The site on this Rrf2 family transcriptional regulator posed a problem of mixed chemistry. Nonpolar side chains and exposed backbone, spread over a helix, short strands and loops, lay among several arginines and a lysine. A binder had to cover the greasy parts while accommodating the polar groups and positive charges around them.

Target sequence: MLDIRFPTAMQMVLCIAKADSEGRRCTSKILADGLDANPSFVRKMMVPLTRDGIIVSTLGRCGTTRLGRPADQITLCDIYTSVIEDKPLMAGRPDVPALCVVSANACWYFKQLAKEAEQASLDVLARRTVADALREIMQRNEVHPDQRCAS

Starting binder sequence: GESDEELKEEYLQQAFAFYYFILKNKKARESLSENKEAQALLNSPKFKKDMKEYLKNQRKELEKAYKKADEDEKELIKAMIKNVEEVEKFLDEN

In silico complex, binder last:
């Protein structure tokens, strides 16, 4: 099953950042409608993002959701680790019998490989901020205004 | 531009997000401690009074919403109440 928690949360935070820069309200309903996403799933992603101070929401007549800190101080890694709290995802085979040298050591080798791959991915995400991502998206939109995943 | 009360509420909402950022970020607190103009504004008795009243009202609205909320909304409201409580505590201690 595809895990869409990170891409959904990233899009949510980017939409909030854009709304903030334009002085517009951004509620959970506006986010769900704009992302064409299940409102319950959007609210579930908002929980860790709120807990970790990536977003801040208020109620009332002027209620809205804002960035909890400047866009250039939120990394994509911050978003990833907030919504993917449990350990991702390259699980080894548990309890493999030690029938040969490979079987006896495969779990250890896979775990080392998985940790290295995960860390490399986190390093990529840590080098980019919400401000960086929004700038790149806006620049692409200027060059390719059809706004699809096509080139 | 609506009423003066709406403009004040929007201003305090933005200030709430800023306080939460300061509370959670040591580098931001250190940078603020070196900015006398910002400190003078944030230490203003009127600003602190308005902010405490705003937070009290937010807590009340959140508690009302909690009673009527479904399970997903309750989890989010709990996180929001915690944010308000943390800023209230910060203001009381400073």
């Amino acid at each position: 099953m595809l895990d869409i928690r990170f891409p959904t949360a990233m899009q949510m935070v980017l939409c909030i950042a854009k709304a903030d820069s334009e002085g517009r309200r951004c509620t959970s309903k506006i986010l769900a409608d704009g992302l064409d996403a299940n409102p319950s799933f959007v609210r579930k992603m908002m929980v860790p993002l709120t807990r970790d101070g990536i977003i801040v929401s208020t109620l009332g007549r002027c209620g809205t959701t804002r960035l909890g800190r400047p866009a250039d101080q939120i990394t994509l890694c911050d978003i990833y680790t907030s919504v993917i709290e449990d350990k991702p995802l390259m699980a080894g085979r548990p309890d493999v019998p030690a029938l040969c040298v490979v079987s006896a050591n495969a779990c250890w080798y896979f775990k080392q490989l998985a940790k290295e791959a995960e860390q490399a991915s986190l390093d990529v995400l840590a080098r980019r901020t919400v401000a960086d991502a929004l700038r790149e998206i806006m620049q692409r939109n200027e060059v390719h205004p059809d706004q699809r995943c096509a080139s | 531009g609506e009423s003066d009360e709406e403009l004040k509420e929007e201003y305090l909402q933005q200030a709430f997000a800023f306080y939460y950022f300061i509370l959670k970020n040591k580098k931001a607190r250190e940078s603020l401690s070196e900015n006398k103009e910002a400190q003078a504004l944030l230490n203003s008795p009127k600003f602190k009074k308005d902010m405490k009243e705003y937070l009290k009202n937010q807590r009340k609205e959140l508690e009302k919403a909690y009673k009527k909320a479904d399970e997903d909304e309750k989890e989010l409201i709990k996180a929001m109440i915690k944010n308000v409580e943390e800023v209230e505590k910060f203001l009381d201690e400073n």

All structures were models, and computation, not experiment, decided whether a change helped, hurt or made no difference to binding.

The starting binder, the first baseline, met the target with helices 1, 4 and 5. The first step was E9W in helix 1, where the glutamate rested against target Cys62. Predicted binding was about the same. The tryptophan only grazed Cys62, so its large ring apparently found little to cover, and the baseline stood.

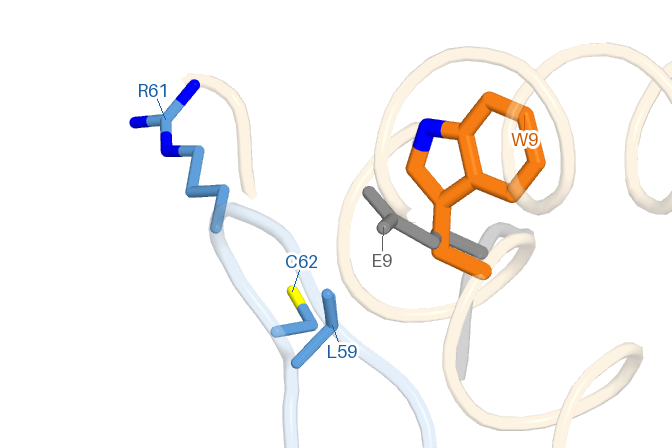
E9W near target Leu59, Arg61 and Cys62, with the old side chain in gray, the new one in orange and target residues in blue. Each close-up shows one of several predicted models, with close polar atoms joined by dashes; the description keeps to bonds found in a majority of the models.

Q13R replaced a helix 1 glutamine that hydrogen-bonded to target Thr58, Arg66 and the backbone of Cys62. This substitution was predicted to weaken binding and was dropped. The arginine lay against Thr58, Thr64 and Arg66 without those hydrogen bonds, and its positive charge so close to Arg66 probably added repulsion.

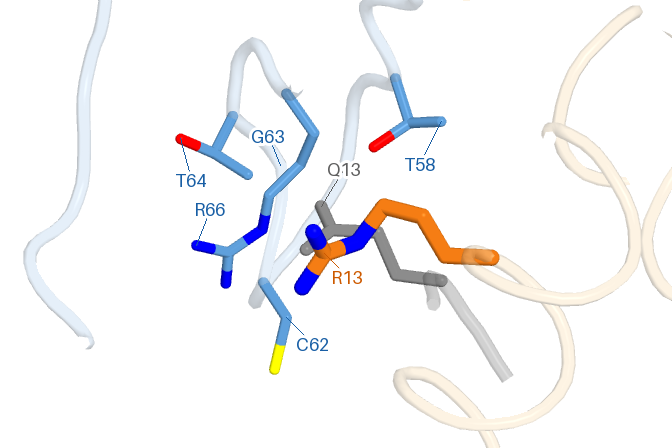
Q13R among target Thr58, Cys62, Thr64 and Arg66.

In helix 5, N83R lengthened a residue that only brushed target Thr50. The score hardly distinguished it from the baseline, which stayed. Arg83 reached Thr50 and Arg51 and hydrogen-bonded to the Arg51 backbone, a gain perhaps offset by bringing like charges together.

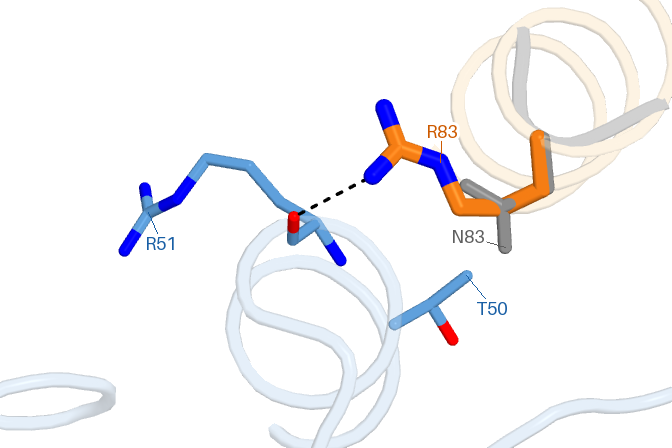
N83R beside target Thr50 and Arg51.

E75K reversed a charge in helix 5, where the glutamate had marginal contact with target Val47. Expected affinity held steady, and the change was not adopted. The lysine settled against Val47 and binder Glu10 paired with target Arg25, but neither contact brought a clear benefit.

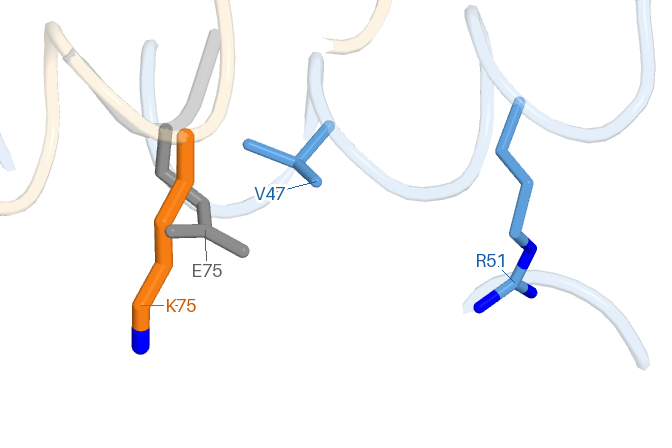
E75K near target Val47 and Arg51.

The next step, E61P, altered a helix 4 residue that hydrogen-bonded to the backbone of target Gly60. The modelled interaction got weaker, and Glu61 stayed. Proline scarcely reached target Leu59, and binder Gln13 lost its bond to Cys62. Since the Gly60 bond had also vanished harmlessly with E9W, helix distortion by proline seemed the likelier cause.

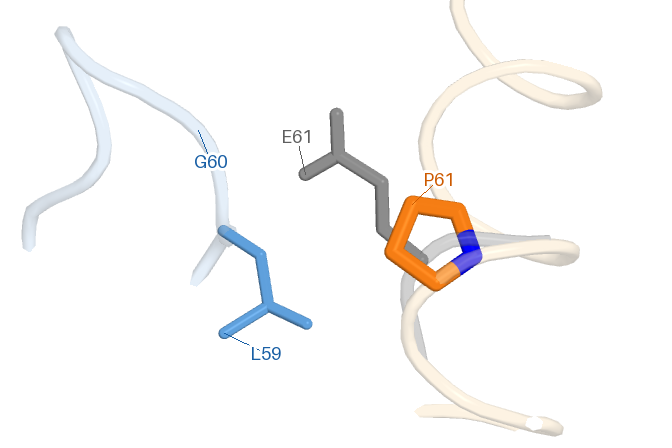
E61P next to target Leu59 and Gly60.

Q58E+E73K changed two helices at once. Binder Gln58 lay against target Thr58 and hydrogen-bonded to the Leu59 backbone, while binder Glu73 leaned on target Arg43. The pair was far inferior by the score and was discarded. No reliable bound arrangement emerged. Losing an amide hydrogen-bond donor and placing lysine beside Arg43 were both plausible causes, but they could not be separated.

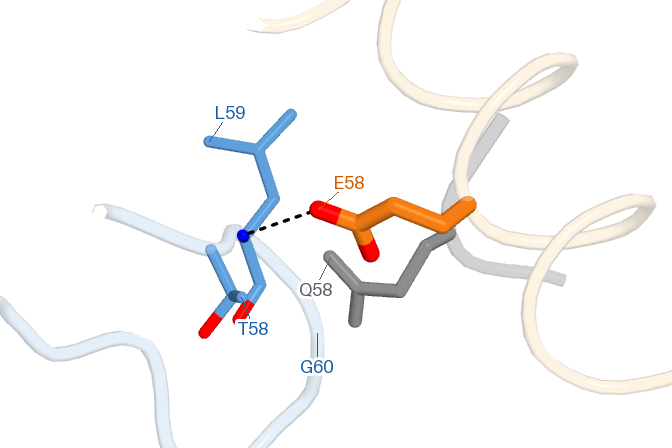
Q58E, one of the paired substitutions, with target Thr58, Leu59 and Gly60.

F21N+N83Q exchanged a helix 1 phenylalanine that covered target Arg69, Pro70 and Gln73, along with the asparagine at the edge of target Thr50. Together they were expected to enhance affinity, and they entered the baseline. Asn21 touched only Arg69, while Gln83 lay against Thr50 and hydrogen-bonded to its backbone. The longer amide may have reached better, or a polar residue may have suited the loop around Arg69; neither could be credited alone.

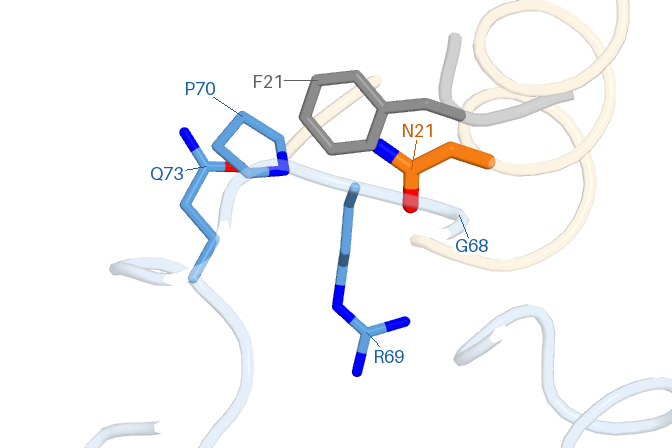
F21N, one of the paired substitutions, facing target Arg69, Pro70 and Gln73.

Q13S shortened the glutamine that by then hydrogen-bonded to target Thr58, Arg66 and the Thr64 backbone. It was predicted to boost binding and was carried forward. Serine kept only the bond to Arg66, but binder Ala17 now met Arg66 in place of Val56, binder Tyr20 met Val56, and binder Asn25 bonded to target Gln73. Taken with Q13R, this suggested that a small, neutral polar group let helix 1 sit better against the target.

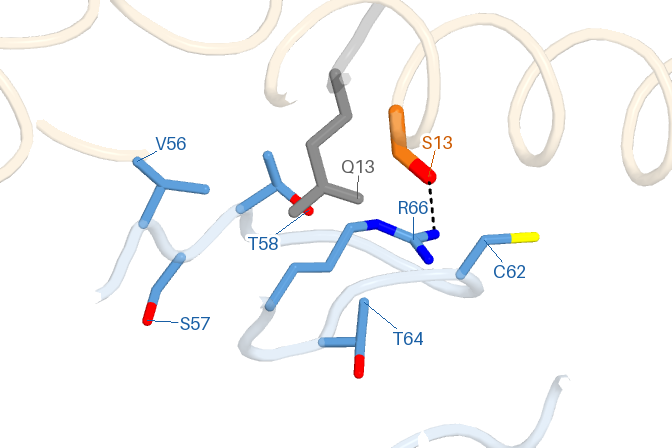
Q13S with target Val56, Thr58, Thr64 and Arg66.

E2L+E9R removed two acids from helix 1: Glu2, which had no lasting target contact, and Glu9, which rested on target Cys62. The modelled interaction became much weaker, so both glutamates remained. Leu2 made no stable contact, Arg9 merely skimmed Cys62, and binder Glu73 lost a salt bridge to target Arg43. A positive charge near target Arg61 was a possible culprit, though this step alone could not establish that.

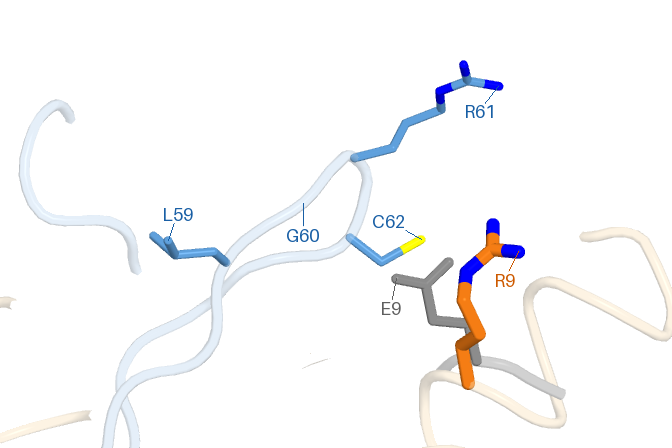
E9R, one of the paired substitutions, near target Leu59, Arg61 and Cys62.

Y20H changed the helix 1 ring lying over target Gly53 and Val56. The substitution was expected to reduce affinity and was set aside. Histidine touched the same residues, and the Glu73 salt bridge was again absent. The smaller, more polar ring may have covered this nonpolar patch less well.

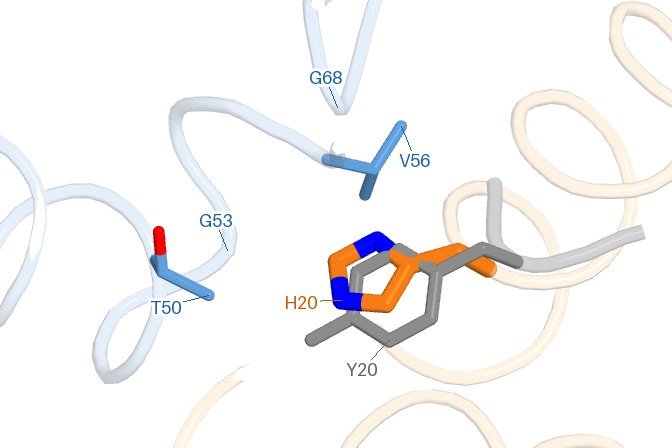
Y20H with target Thr50, Gly53, Val56 and Gly68.

E2L was then tried alone, again replacing a glutamate that did not engage the target. Predicted binding was essentially unchanged, as was the baseline, and the leucine also stayed clear of the target. This pointed to E9R as the main liability in the earlier pair. Because tryptophan had been tolerated at position 9, the likely trouble was the added positive charge.

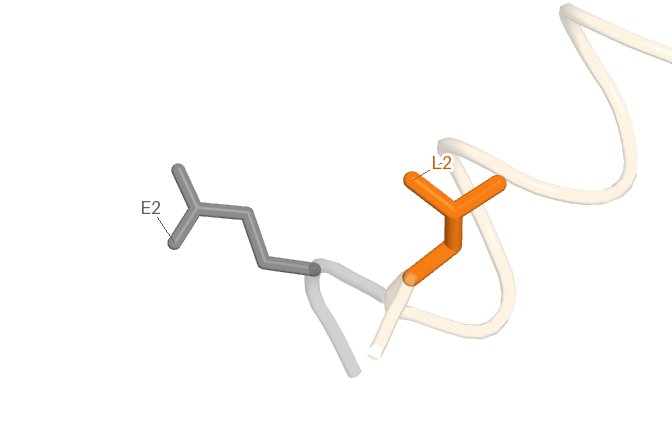
E2L, with the old binder laid onto the new pose and no target residue close enough to draw.

E2W+F16W put tryptophans in place of the unengaged Glu2 and of Phe16, which sat on target Val56 and Thr58. The combination was predicted to diminish binding sharply and was rejected. Trp2 reached target Cys62 and Trp16 kept the phenylalanine's partners, while binder Ala17 lost Arg66 and the Glu73 salt bridge disappeared. The larger ring at position 16 may have pushed helix 1 away, but Trp2 could also have contributed.

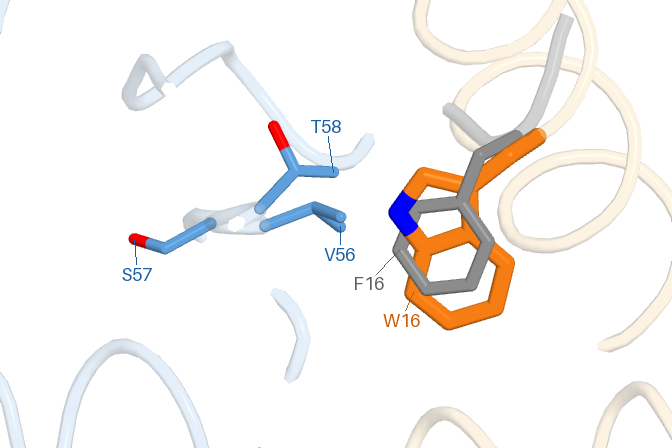
F16W, one of the paired substitutions, over target Val56, Ser57 and Thr58.

Y54R+Q83F replaced a helix 4 tyrosine that lightly touched target Thr58, and the glutamine that now contacted target Thr50 and Val56 and bonded to the backbones of Thr50 and Ile55. Expected affinity fell steeply, and the baseline was retained. The complex could not be modelled with confidence. Phenylalanine could not have made those side-chain hydrogen bonds, and arginine added charge near a basic surface, so either might have been responsible.

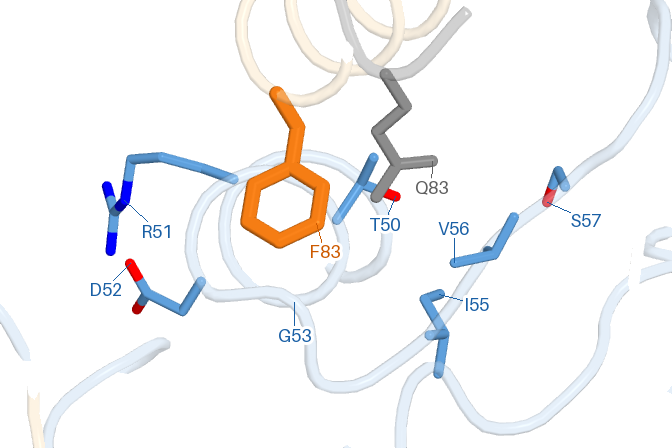
Q83F, one of the paired substitutions, with target Thr50, Arg51, Ile55 and Val56.

In helix 1, A17V+L23A enlarged the alanine touching target Arg66 and trimmed a leucine with no persistent target contact. This pair was superior by the score and became the baseline. Val17 spanned target Val56, Arg66 and Gly68, while Ala23 remained out of contact. Better filling by valine was the natural inference, although an indirect effect of L23A was not excluded. The Glu73 salt bridge was lost here too, making it a poor explanation for earlier setbacks.

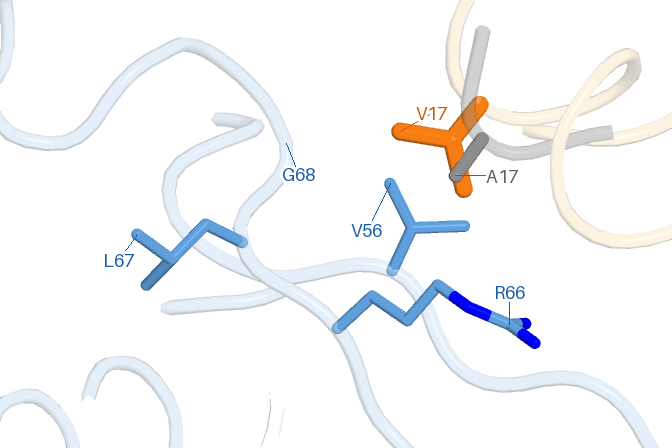
A17V, one of the paired substitutions, with target Val56, Arg66 and Gly68.

K46Q+A79Q placed glutamines at binder Lys46, which did not engage the target, and Ala79, which met target Thr50. The modelled interaction was about as strong as before, and neither was kept. Gln46 stayed off the interface, while Gln79 extended from Thr50 to Arg51 without evident benefit.

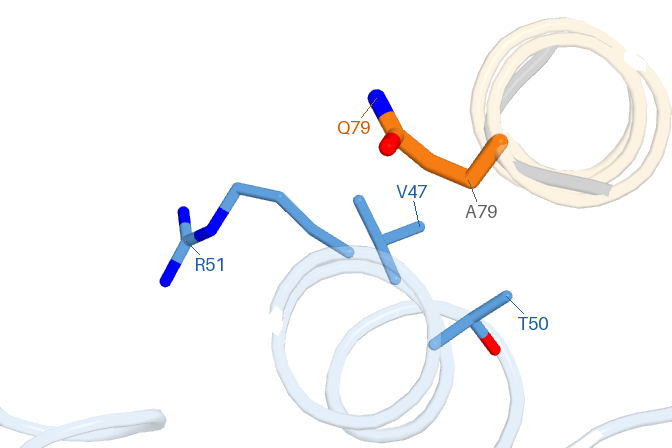
A79Q, one of the paired substitutions, near target Val47, Thr50 and Arg51.

The best design carried Q13S+A17V+F21N+L23A+N83Q. It had a confidently modelled interface and was predicted to bind far more strongly than the starting binder.

Final binder sequence: GESDEELKEEYLSQAFVFYYNIAKNKKARESLSENKEAQALLNSPKFKKDMKEYLKNQRKELEKAYKKADEDEKELIKAMIKQVEEVEKFLDEN

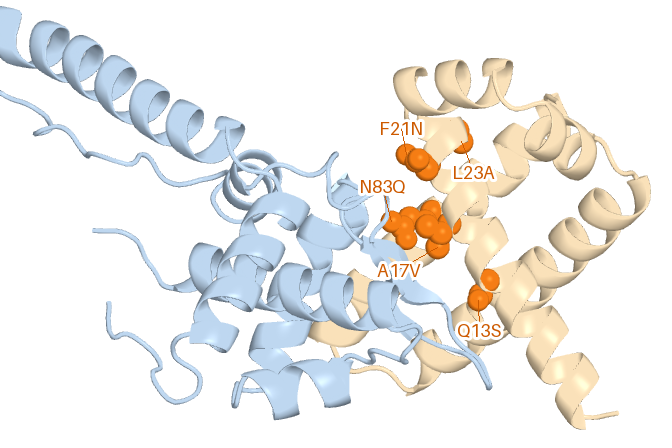
The final complex, with the target in pale blue, the binder in pale orange and side chains that differ from the start as orange spheres.

Overall, the predictions favored a closely fitted nonpolar center. Binder Phe16, Val17 and Tyr20 gathered around target Val56, with tyrosine preferred to histidine at position 20. Binder Leu62 and Met80 covered target Leu59, and binder Leu76 covered target Met46 and Val47, although those three binder positions were never varied.

Around that center, the models favored neutral hydrogen-bonding groups: a small Ser13 for target Arg66, and the amides of Gln58 and Gln83 for exposed target backbone, the amides being supported mainly by their contacts and by paired substitutions. Binder acids answered the basic rim, with Glu6 at target Arg61, Glu10 at Arg66, Asp70 and Glu73 at Arg43, and Asp72 at Ser40 and Lys44.

The predictions argued against arginine at binder position 13 and probably 9, and against proline at 61. Tryptophan at 16, phenylalanine at 83, arginine at 54, glutamate at 58 and lysine at 73 were suspect, but each was tested only in a pair. Extra contact at peripheral positions such as 75 and 79 brought no clear predicted gain.